Q: The target is the fervidolysin-like N-terminal prodomain of a Haladaptatus protein. Its site sets hydrophobic side chains beside several carboxylates and an arginine, so how does an antibody Fv cover the greasy part while accommodating both kinds of charge?

Target: MANHGKGDSGRDTVEVNVGYDGTDGKNAAMDAAVEVVREFESLDVVTIRISREDWAELDDHPEIRYVEENGKTGA

Starting Fv: VH: QVQLVQSGAEVKKPGASVKVSCKASGYNFEESEMNWVRQAPGQGLEWMGWIIPLVELINYAQKVQGRVTMTADTSTSTAYMDLRSLRSDDTAVYYCARIGSGSNSYGMDVWGQGTTVTVSS VL: DIVMTQTPLSLSVTPGQPASISCKSSQSLYISDNNYRLYWYLQKPGQPPQLLIYKNSNRFSGVPDRFSGSGSGTDFTLKISRVEAEDVGIYYCMQSKKLPYTFGQGTKVEIK

Predicted starting complex, target first:
């Protein structure tokens, strides 16, 4: 399941659900992932583990619709 | 056939709560957005939030944040919207609507029949 | 929030004549592959809304070819080439590019 995104499994990471637009959005999420947990292609959603530093950068990406911590509601 | 069937009309007093159900059939309930949209009499459509049951992800519109809880029961394919501390301006028809599946999302392609909630003193 | 602005808010149309409804978004609705997260709905009297057009220009299943959507960026148009009695209702545009999802104010179409 895991992709070799960041390659740093020792960093403080969090599991997030990423809503994306199109192929560029999907690739951005995959590239940011320390680990790809699950893909929900019918929803354009992927569940990944990501460092908190990379979370802010991903959330600002124009083809990312949202990044939400898994198990939490949005603000 | 994809179908969304909602619970019946409710009459409530200010300060009460209402829980509307939306029973889905004919598609993969767990992996779809279930949206809630309301329409006050003579007014337009207002999005209230959505739930994705499989990942337990929920987003509420800011206007109702703190008063609404959206849940889903995957064993019965039923979504619920619970709105608390009702006010007269919560009088509306409440719709559930799913977002279509696949990378070619069709938007809200199937809607429930609506549930009228009347809040009166 | 992305604000969706429809014009006009009301139309009276002679049967068989065309109708055109404008929807403007406060931000671009573009996604990759020349698609837009812009949708059109019709709410007939006494009914829930029904999907007409998805991703700006695609007719949903069963929608007559007299309905067409066009536009780009922030400016979108729904056209009905010849209005029929069954087309009476309120038309809404909606965006799902960013949360929260937002609707235009609606355009009421009547037969005169």
């Amino acid at each position: 399941m895991a992709n070799h995104g960041k390659g740093d499994s020792g960093r403080d990471t969090v599991e997030v659900n990423v809503g994306y637009d199109g192929t560029d959005g999907k690739n951005a999420a995959m590239d940011a992932a320390v680990e790809v947990v699950r893909e929900f292609e019918s929803l354009d959603v992927v569940t990944i583990r990501i460092s908190r530093e990379d979370w802010a950068e991903l959330d600002d990406h124009p083809e990312i619709r949202y990044v939400e911590e898994n198990g939490k509601t949005g603000a | 056939q994809v179908q969304l069937v909602q619970s019946g009309a409710e009459v409530k007093k200010p300060g009460a709560s209402v829980k509307v159900s939306c029973k889905a059939s004919g598609y993969n309930f767990e992996e779809s957005e279930m949206n809630w949209v309301r329409q006050a009499p003579g007014q337009g459509l207002e999005w209230m939030g959505w739930i994705i049951p499989l990942v337990e992800l929920i987003n509420y519109a800011q206007k109702v944040q703190g008063r609404v809880t959206m849940t889903a029961d995957t064993s019965t394919s039923t979504a619920y919207m619970d709105l608390r501390s009702l006010r007269s301006d919560d009088t509306a028809v409440y719709y559930c609507a799913r977002i279509g599946s696949g990378s070619n999302s069709y938007g809200m392609d199937v809607w429930g029949q609506g549930t009228t909630v009347t809040v009166s003193s | 929030d992305i604000v969706m602005t429809q014009t006009p808010l009301s139309l009276s149309v002679t049967p068989g004549q065309p109708a055109s409804i404008s929807c403007k978004s406060s931000q671009s609705l573009y996604i990759s592959d020349n698609n837009y997260r812009l949708y059109w709905y019709l709410q007939k009297p006494g009914q829930p809304p029904q999907l007409l057009i998805y991703k700006n220009s695609n007719r949903f299943s069963g929608v007559p070819d007299r309905f067409s959507g066009s536009g780009s960026g922030t400016d979108f148009t729904l056209k009905i080439s010849r209005v029929e009695a069954e087309d009476v209702g309120i038309y809404y545009c909606m965006q799902s590019k960013k949360l929260p999802y937002t609707f235009g104010q609606g355009t009421k179409v009547e037969i005169k």

A: Every structure and change in binding described here is computed, not measured. Numbering runs sequentially along each chain. Initially, heavy-chain CDR-H2 covers target F40, L43 and Y66, while light-chain CDR-L1 and CDR-L3 meet the charged area around target D21 and R65. This design is the baseline until a mutant outranks it.

Q: Is binding preserved with heavy-chain G102N and light-chain S32Y/K97Y?

A: No, it is predicted to fall. Heavy-chain G102 starts with a backbone hydrogen bond to target S42, and both light-chain positions only graze the target. The larger side chains may not fit, but the mutant's pose is too uncertain to say.

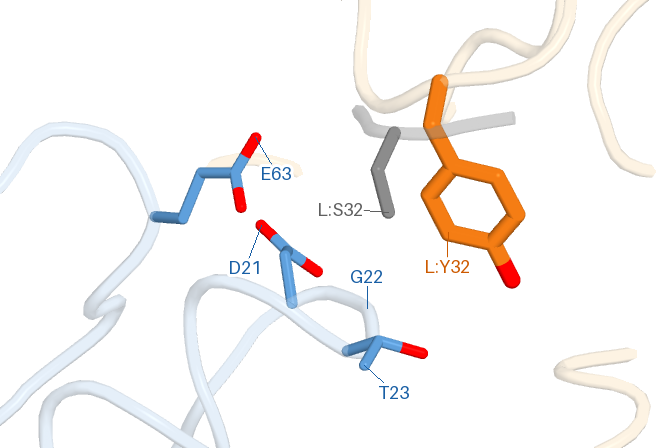
Light-chain S32Y is overlaid on the baseline pose near target D21, G22, T23 and E63, with the old side chain gray, the new one orange and the target blue. These views use one predicted model apiece and draw its polar contacts as dashes; a bond that most other predictions lack is treated as absent in the text.

Q: Is binding worse or better with heavy-chain I58L/N59R?

A: Neither; the prediction is about the same. Both positions go from marginal to definite contact, with L58 against target T73 and R59 in a salt bridge with target E68. The pose also shifts, and the added contacts bring no net benefit.

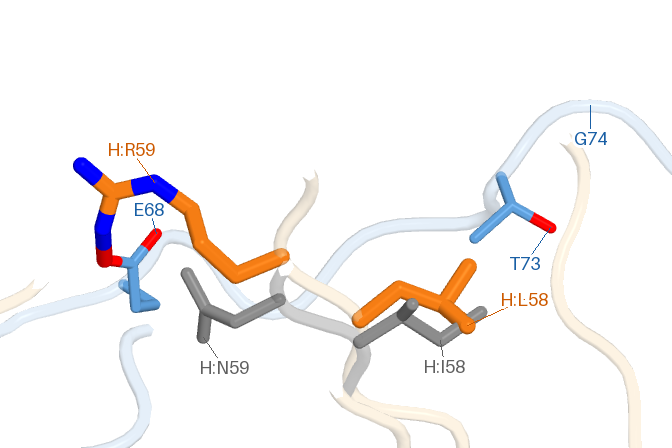
Heavy-chain I58L/N59R is shown with target E68, T73 and G74.

Q: Does heavy-chain N59D with light-chain S96T give the target a stronger partner than the baseline?

A: No, an equivalent one is predicted. Heavy-chain D59 brings a negative charge near target E68, and light-chain T96 loses the backbone hydrogen bond to target R65. Both look unfavorable, so the contacts do not explain the tolerance.

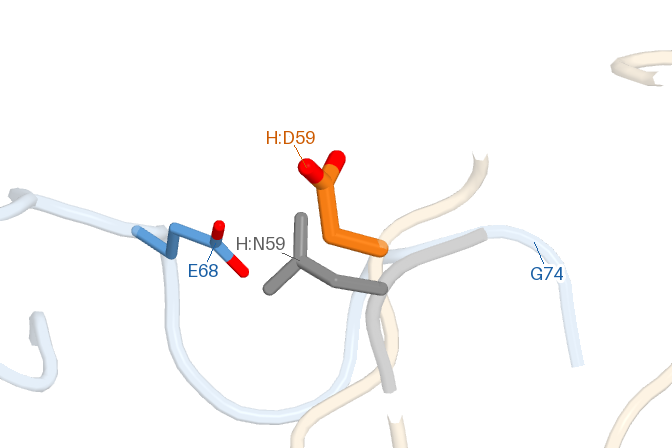
Heavy-chain N59D is shown with target E68 and G74.

Q: Characterise the binding outcome of heavy-chain W50Y.

A: Predicted binding improves, and this mutant becomes the baseline. Tryptophan rests against target Y66, whereas tyrosine hydrogen-bonds to it. That polar contact, from a ring that is still aromatic, plausibly supplies the gain.

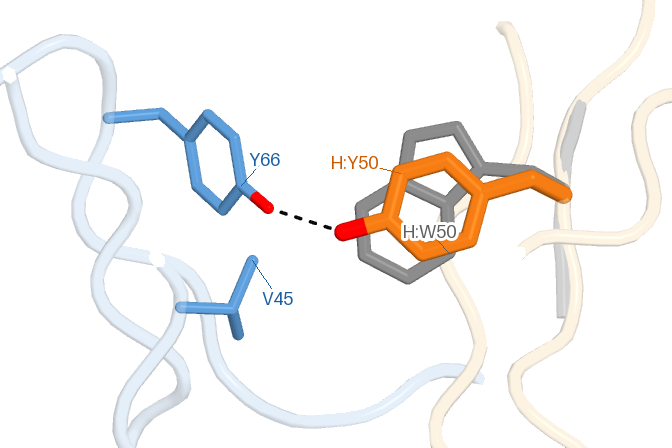
Heavy-chain W50Y is shown with target V45 and Y66, with the previous binder overlaid on the new pose.

Q: Is binding preserved with heavy-chain Y50W/G100I and light-chain S96D?

A: Preserved and greatly improved in the prediction, so all three mutations carry forward. Heavy-chain W50 again lies against target Y66, heavy-chain I100 has no stable target contact, and light-chain D96 keeps the backbone hydrogen bond to target R65. The pose shifts, letting heavy-chain E31 hydrogen-bond to target S42 and bringing heavy-chain L54 and S101 against target L43. The isoleucine may reshape CDR-H3 and the aspartate may complement the target's arginine, but their contributions cannot be separated.

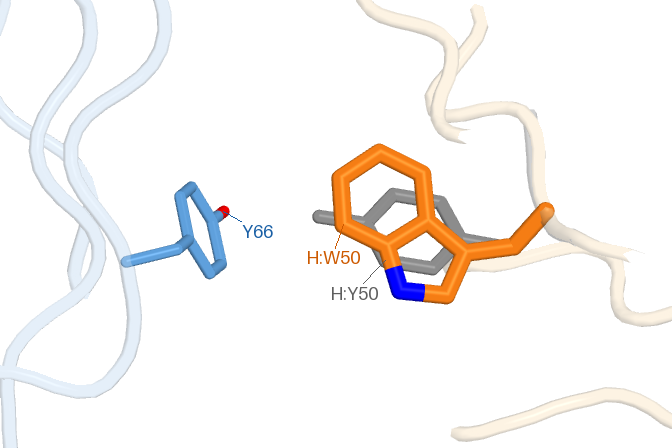
Heavy-chain Y50W is shown with target Y66, with the previous binder overlaid on the new pose.

Q: Is binding worse or better with heavy-chain L54I and light-chain R37E/D96L?

A: Far worse, as modelled. Light-chain R37E replaces a salt bridge to target D21 with a like charge, and light-chain L96 loses the backbone bond to target R65. Heavy-chain I54 keeps target F40 but lets go of L43. Charge reversal is a likely cause, though each mutation could contribute.

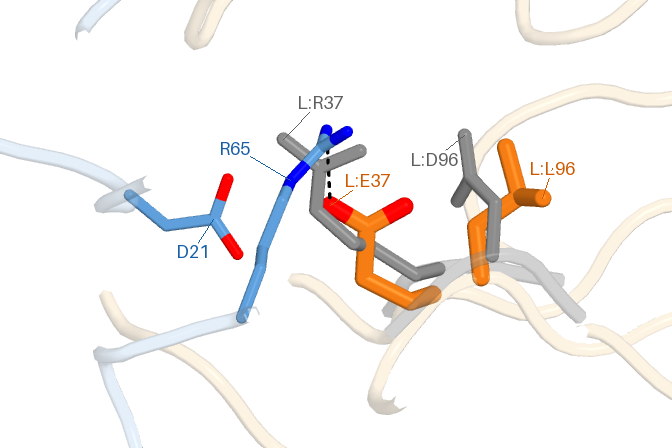
Light-chain R37E/D96L is shown with target D21 and R65.

Q: Does light-chain I31F/K97Q make a stronger partner?

A: No, a weaker one is predicted. Position 31 still leans on target D21, and position 97 still only brushes target P62 and R65. Neighboring light-chain K98 loses its packing against target R65, so the cost may be indirect.

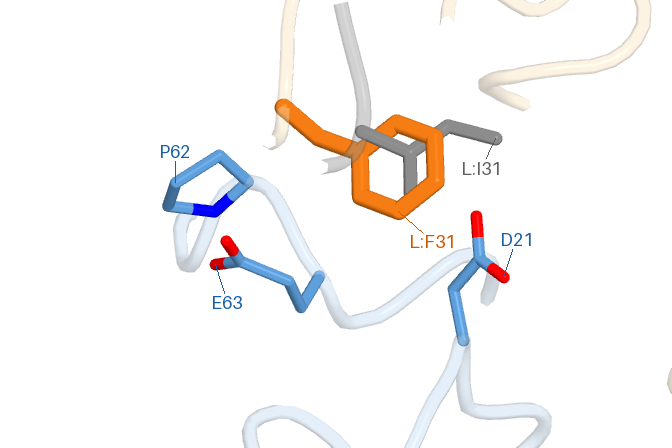
Light-chain I31F is shown with target D21, P62 and E63.

Q: Characterise the outcome of heavy-chain V55T with light-chain K97H/K98L.

A: Predicted binding is severely impaired. Light-chain K98 hydrogen-bonds to the target backbone at D59 and I64, which a leucine side chain cannot do. Heavy-chain T55 still meets target F40, but heavy-chain L54 loses target L43. New hydrogen bonds from light-chain H97 to target D21 and R65 apparently fail to compensate.

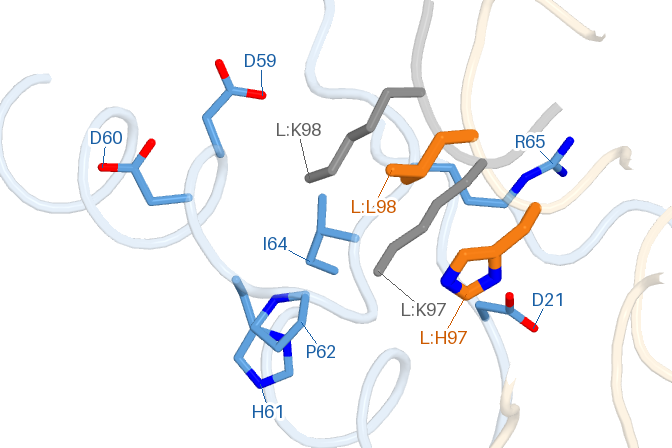
Light-chain K97H/K98L is shown with target D21, D59, P62, I64 and R65.

Q: Is binding preserved in the heavy-chain I99M mutant?

A: Yes, predicted binding is essentially preserved, and the baseline keeps isoleucine. That CDR-H3 residue has no consistent target contact, and methionine only just reaches target R65.

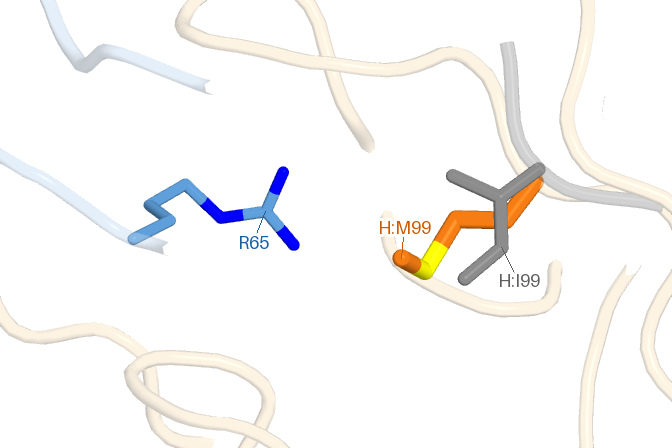
Heavy-chain I99M is shown with target R65.

Q: Is binding worse or better with heavy-chain L57H and light-chain K97D?

A: It is predicted to be much worse. Heavy-chain H57 gains hydrogen bonds to target N17 and E68 but gives up leucine's contact with target Y66, while heavy-chain I52 and L54 come off target L43. Light-chain D97 also puts a carboxylate near target D21. Lost hydrophobic packing and repulsion may both matter.

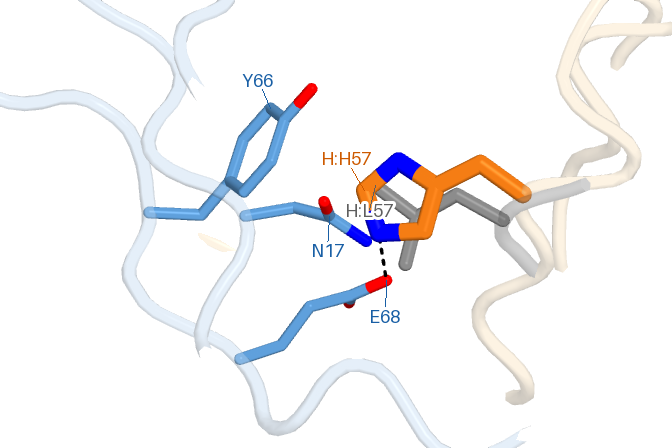
Heavy-chain L57H is shown with target N17, Y66 and E68.

Q: Does heavy-chain G102S with light-chain D96S give a stronger partner?

A: No, a far weaker one is expected. Heavy-chain S102 gains a backbone hydrogen bond to target D44, which glycine only skims. However, target R65 loses both its bond to light-chain position 96 and its packing with light-chain K98. This suggests that the aspartate helps position CDR-L3, although replacing the glycine may also cost something.

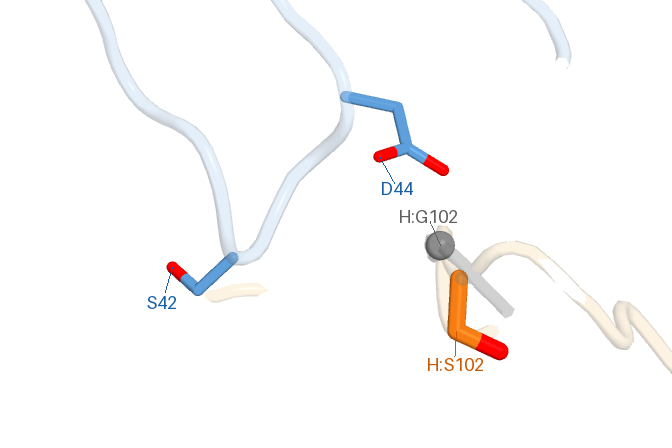
Heavy-chain G102S is shown with target S42 and D44.

Q: Characterise the outcome of heavy-chain G102K.

A: Computed binding is impaired. Glycine lightly touches target L43 and D44, while lysine settles against target S42, which does not explain a loss. Mutants with asparagine, serine or lysine here all rank lower, so the loop may need glycine's small size or backbone freedom.

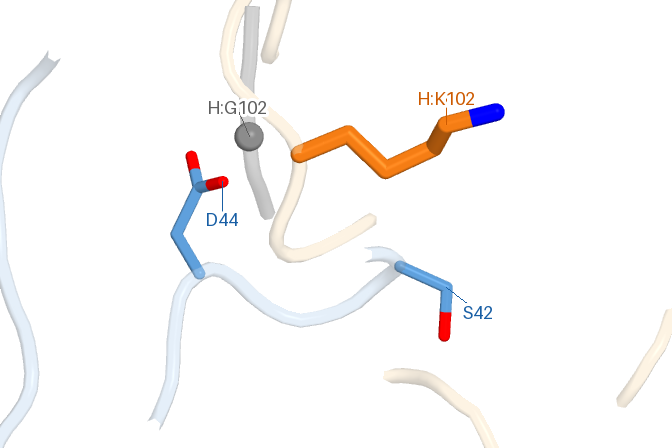
Heavy-chain G102K is shown with target S42 and D44.

Q: Is binding preserved with heavy-chain E33D and light-chain R37S/K98R?

A: No, it drops sharply in the prediction. Light-chain R37S removes the salt bridge to target D21 and the packing against target R65, whereas light-chain R98 retains lysine's bonds to the target backbone and adds one at H61. Heavy-chain D33 loses a faint contact with target R65, and heavy-chain E31 loses its bond to target S42. Removing light-chain R37 is a plausible cause, but it is not isolated.

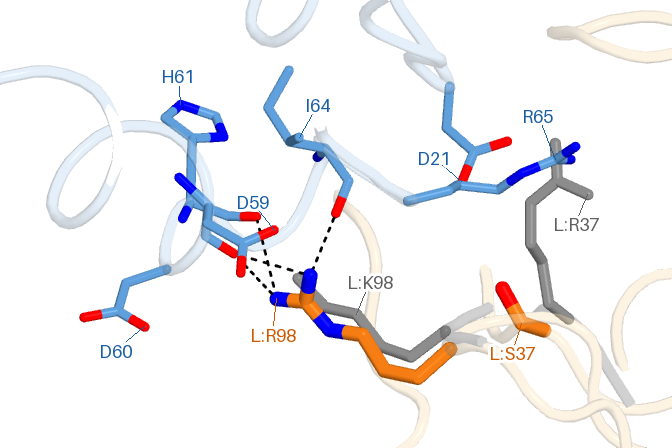
Light-chain R37S/K98R is shown with target D21, D59, H61, I64 and R65.

Q: Is binding worse or better with heavy-chain I99M and light-chain S32R?

A: Better, by prediction, and both mutations join the baseline. Light-chain S32 hardly reaches target E63, but arginine forms salt bridges with target D21 and E63 and hydrogen-bonds to the D21 backbone. Elsewhere, heavy-chain S101 and S103 gain hydrogen bonds to target L43 and D44, and light-chain K98 pairs with target D59. Since heavy-chain I99M alone is neutral, the arginine probably drives the gain.

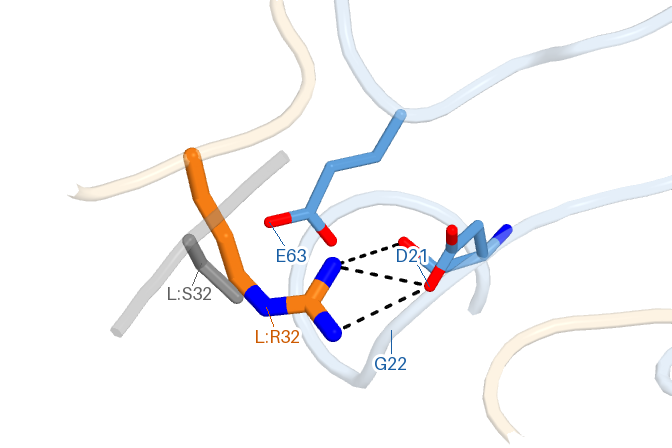
Light-chain S32R is shown with target D21, G22 and E63.

Q: Does heavy-chain L57I make a stronger partner than this baseline?

A: No, the modelled partner is equivalent, so leucine stays. Isoleucine keeps target N17 but loses Y66, and heavy-chain N59 loses a bond to target E68. New packing of heavy-chain V55 against target L43 and heavy-chain Y60 against target T73 may offset this.

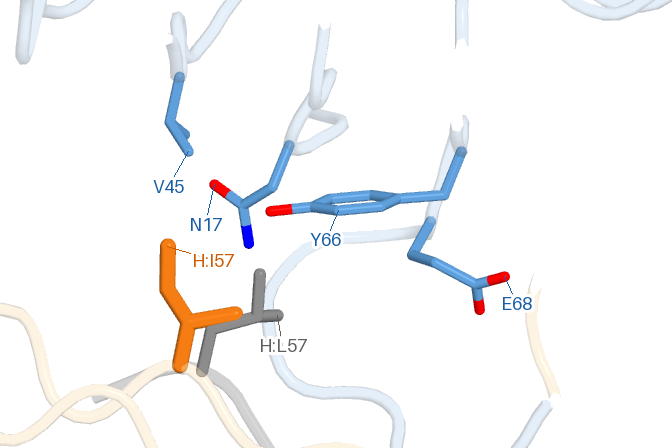
Heavy-chain L57I is shown with target N17, V45, Y66 and E68.

Q: Characterise the outcome of heavy-chain S103K with light-chain K97D/L99D.

A: Predicted binding is greatly impaired. Heavy-chain K103 keeps the backbone bond to target D44 but lacks serine's side-chain bond. Light-chain D97 loses a bond to the target backbone at P62, light-chain D99 largely leaves target Y66, and light-chain K98 loses its salt bridge to target D59. Extra carboxylates probably suit this aromatic and acidic surface poorly, though the blame may be shared.

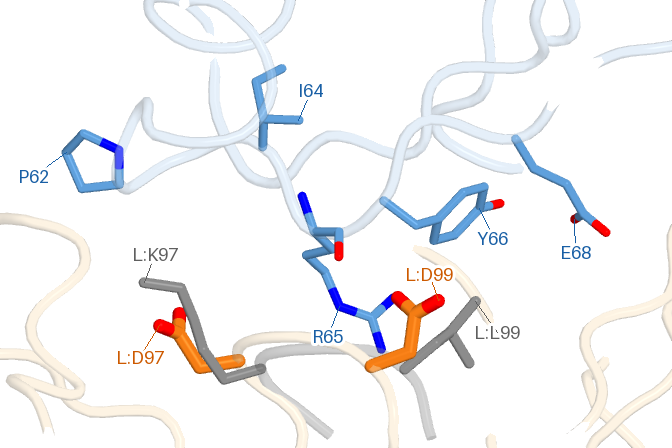
Light-chain K97D/L99D is shown with target P62, I64, R65, Y66 and E68.

Q: Is binding preserved with heavy-chain L57F/S101R and light-chain R32K?

A: No, a large reduction is predicted. Light-chain K32 pairs with target D24 instead of D21 and E63. Heavy-chain R101 gains contact with target Y66 but brings positive charge near target R65, and heavy-chain F57 trades target Y66 for F40, V45 and N70. The misplaced charges may outweigh the wider packing.

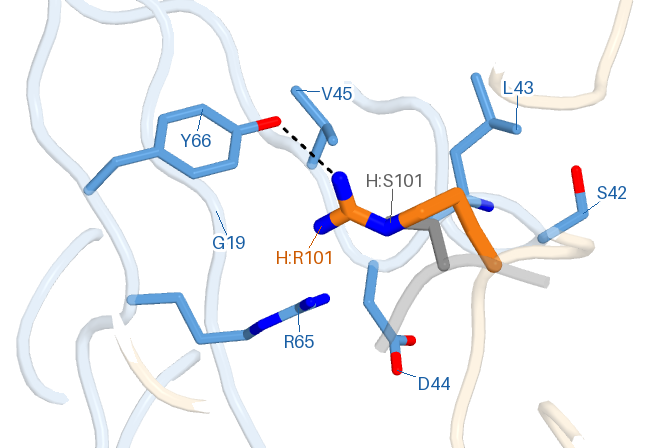
Heavy-chain S101R is shown with target S42, L43, D44, R65 and Y66.

Q: Which design ranks highest overall?

A: The one carrying heavy-chain I99M/G100I and light-chain S32R/S96D. It is predicted to bind far better than the start, and its interface is modelled with confidence.

Its sequence: VH: QVQLVQSGAEVKKPGASVKVSCKASGYNFEESEMNWVRQAPGQGLEWMGWIIPLVELINYAQKVQGRVTMTADTSTSTAYMDLRSLRSDDTAVYYCARMISGSNSYGMDVWGQGTTVTVSS VL: DIVMTQTPLSLSVTPGQPASISCKSSQSLYIRDNNYRLYWYLQKPGQPPQLLIYKNSNRFSGVPDRFSGSGSGTDFTLKISRVEAEDVGIYYCMQDKKLPYTFGQGTKVEIK

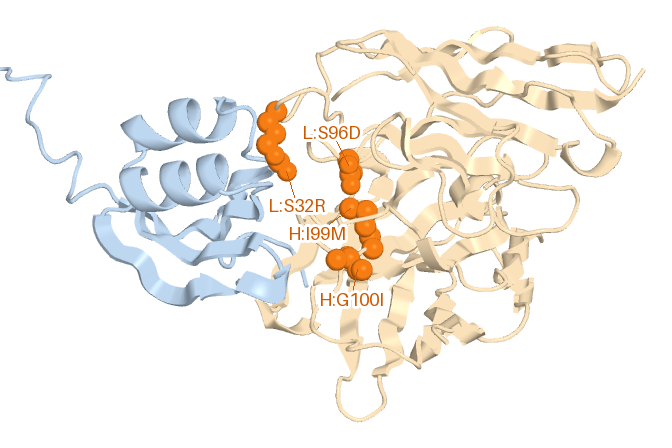
The whole complex shows the target in pale blue and the binder in pale orange, with side chains that differ from the start as orange spheres.

Q: What does this target want from a binder?

A: The predictions favor hydrophobic cover over target F40, L43 and Y66, supplied by heavy-chain W50, I52, L54, V55 and L57 and light-chain L99. On the heavy chain, tyrosine at 50 beats tryptophan in the starting context, and isoleucine serves at 57. Small residues at heavy-chain 101 to 103, especially G102, appear to suit the target stretch from S42 to D44.

For the charged area, they favor light-chain arginines at 32 and 37 facing target D21, with R32 also reaching target E63. Light-chain D96 and Y101 engage target R65, while light-chain K98 offers a long, positive hydrogen-bond donor to target D59 and the nearby backbone.

Mostly on the evidence of combined mutations, they disfavor acids at light-chain 37, 97 and 99, leucine at light-chain 98, and long cations at heavy-chain 101 to 103. They also disfavor gaining a hydrogen bond at the expense of existing hydrophobic packing.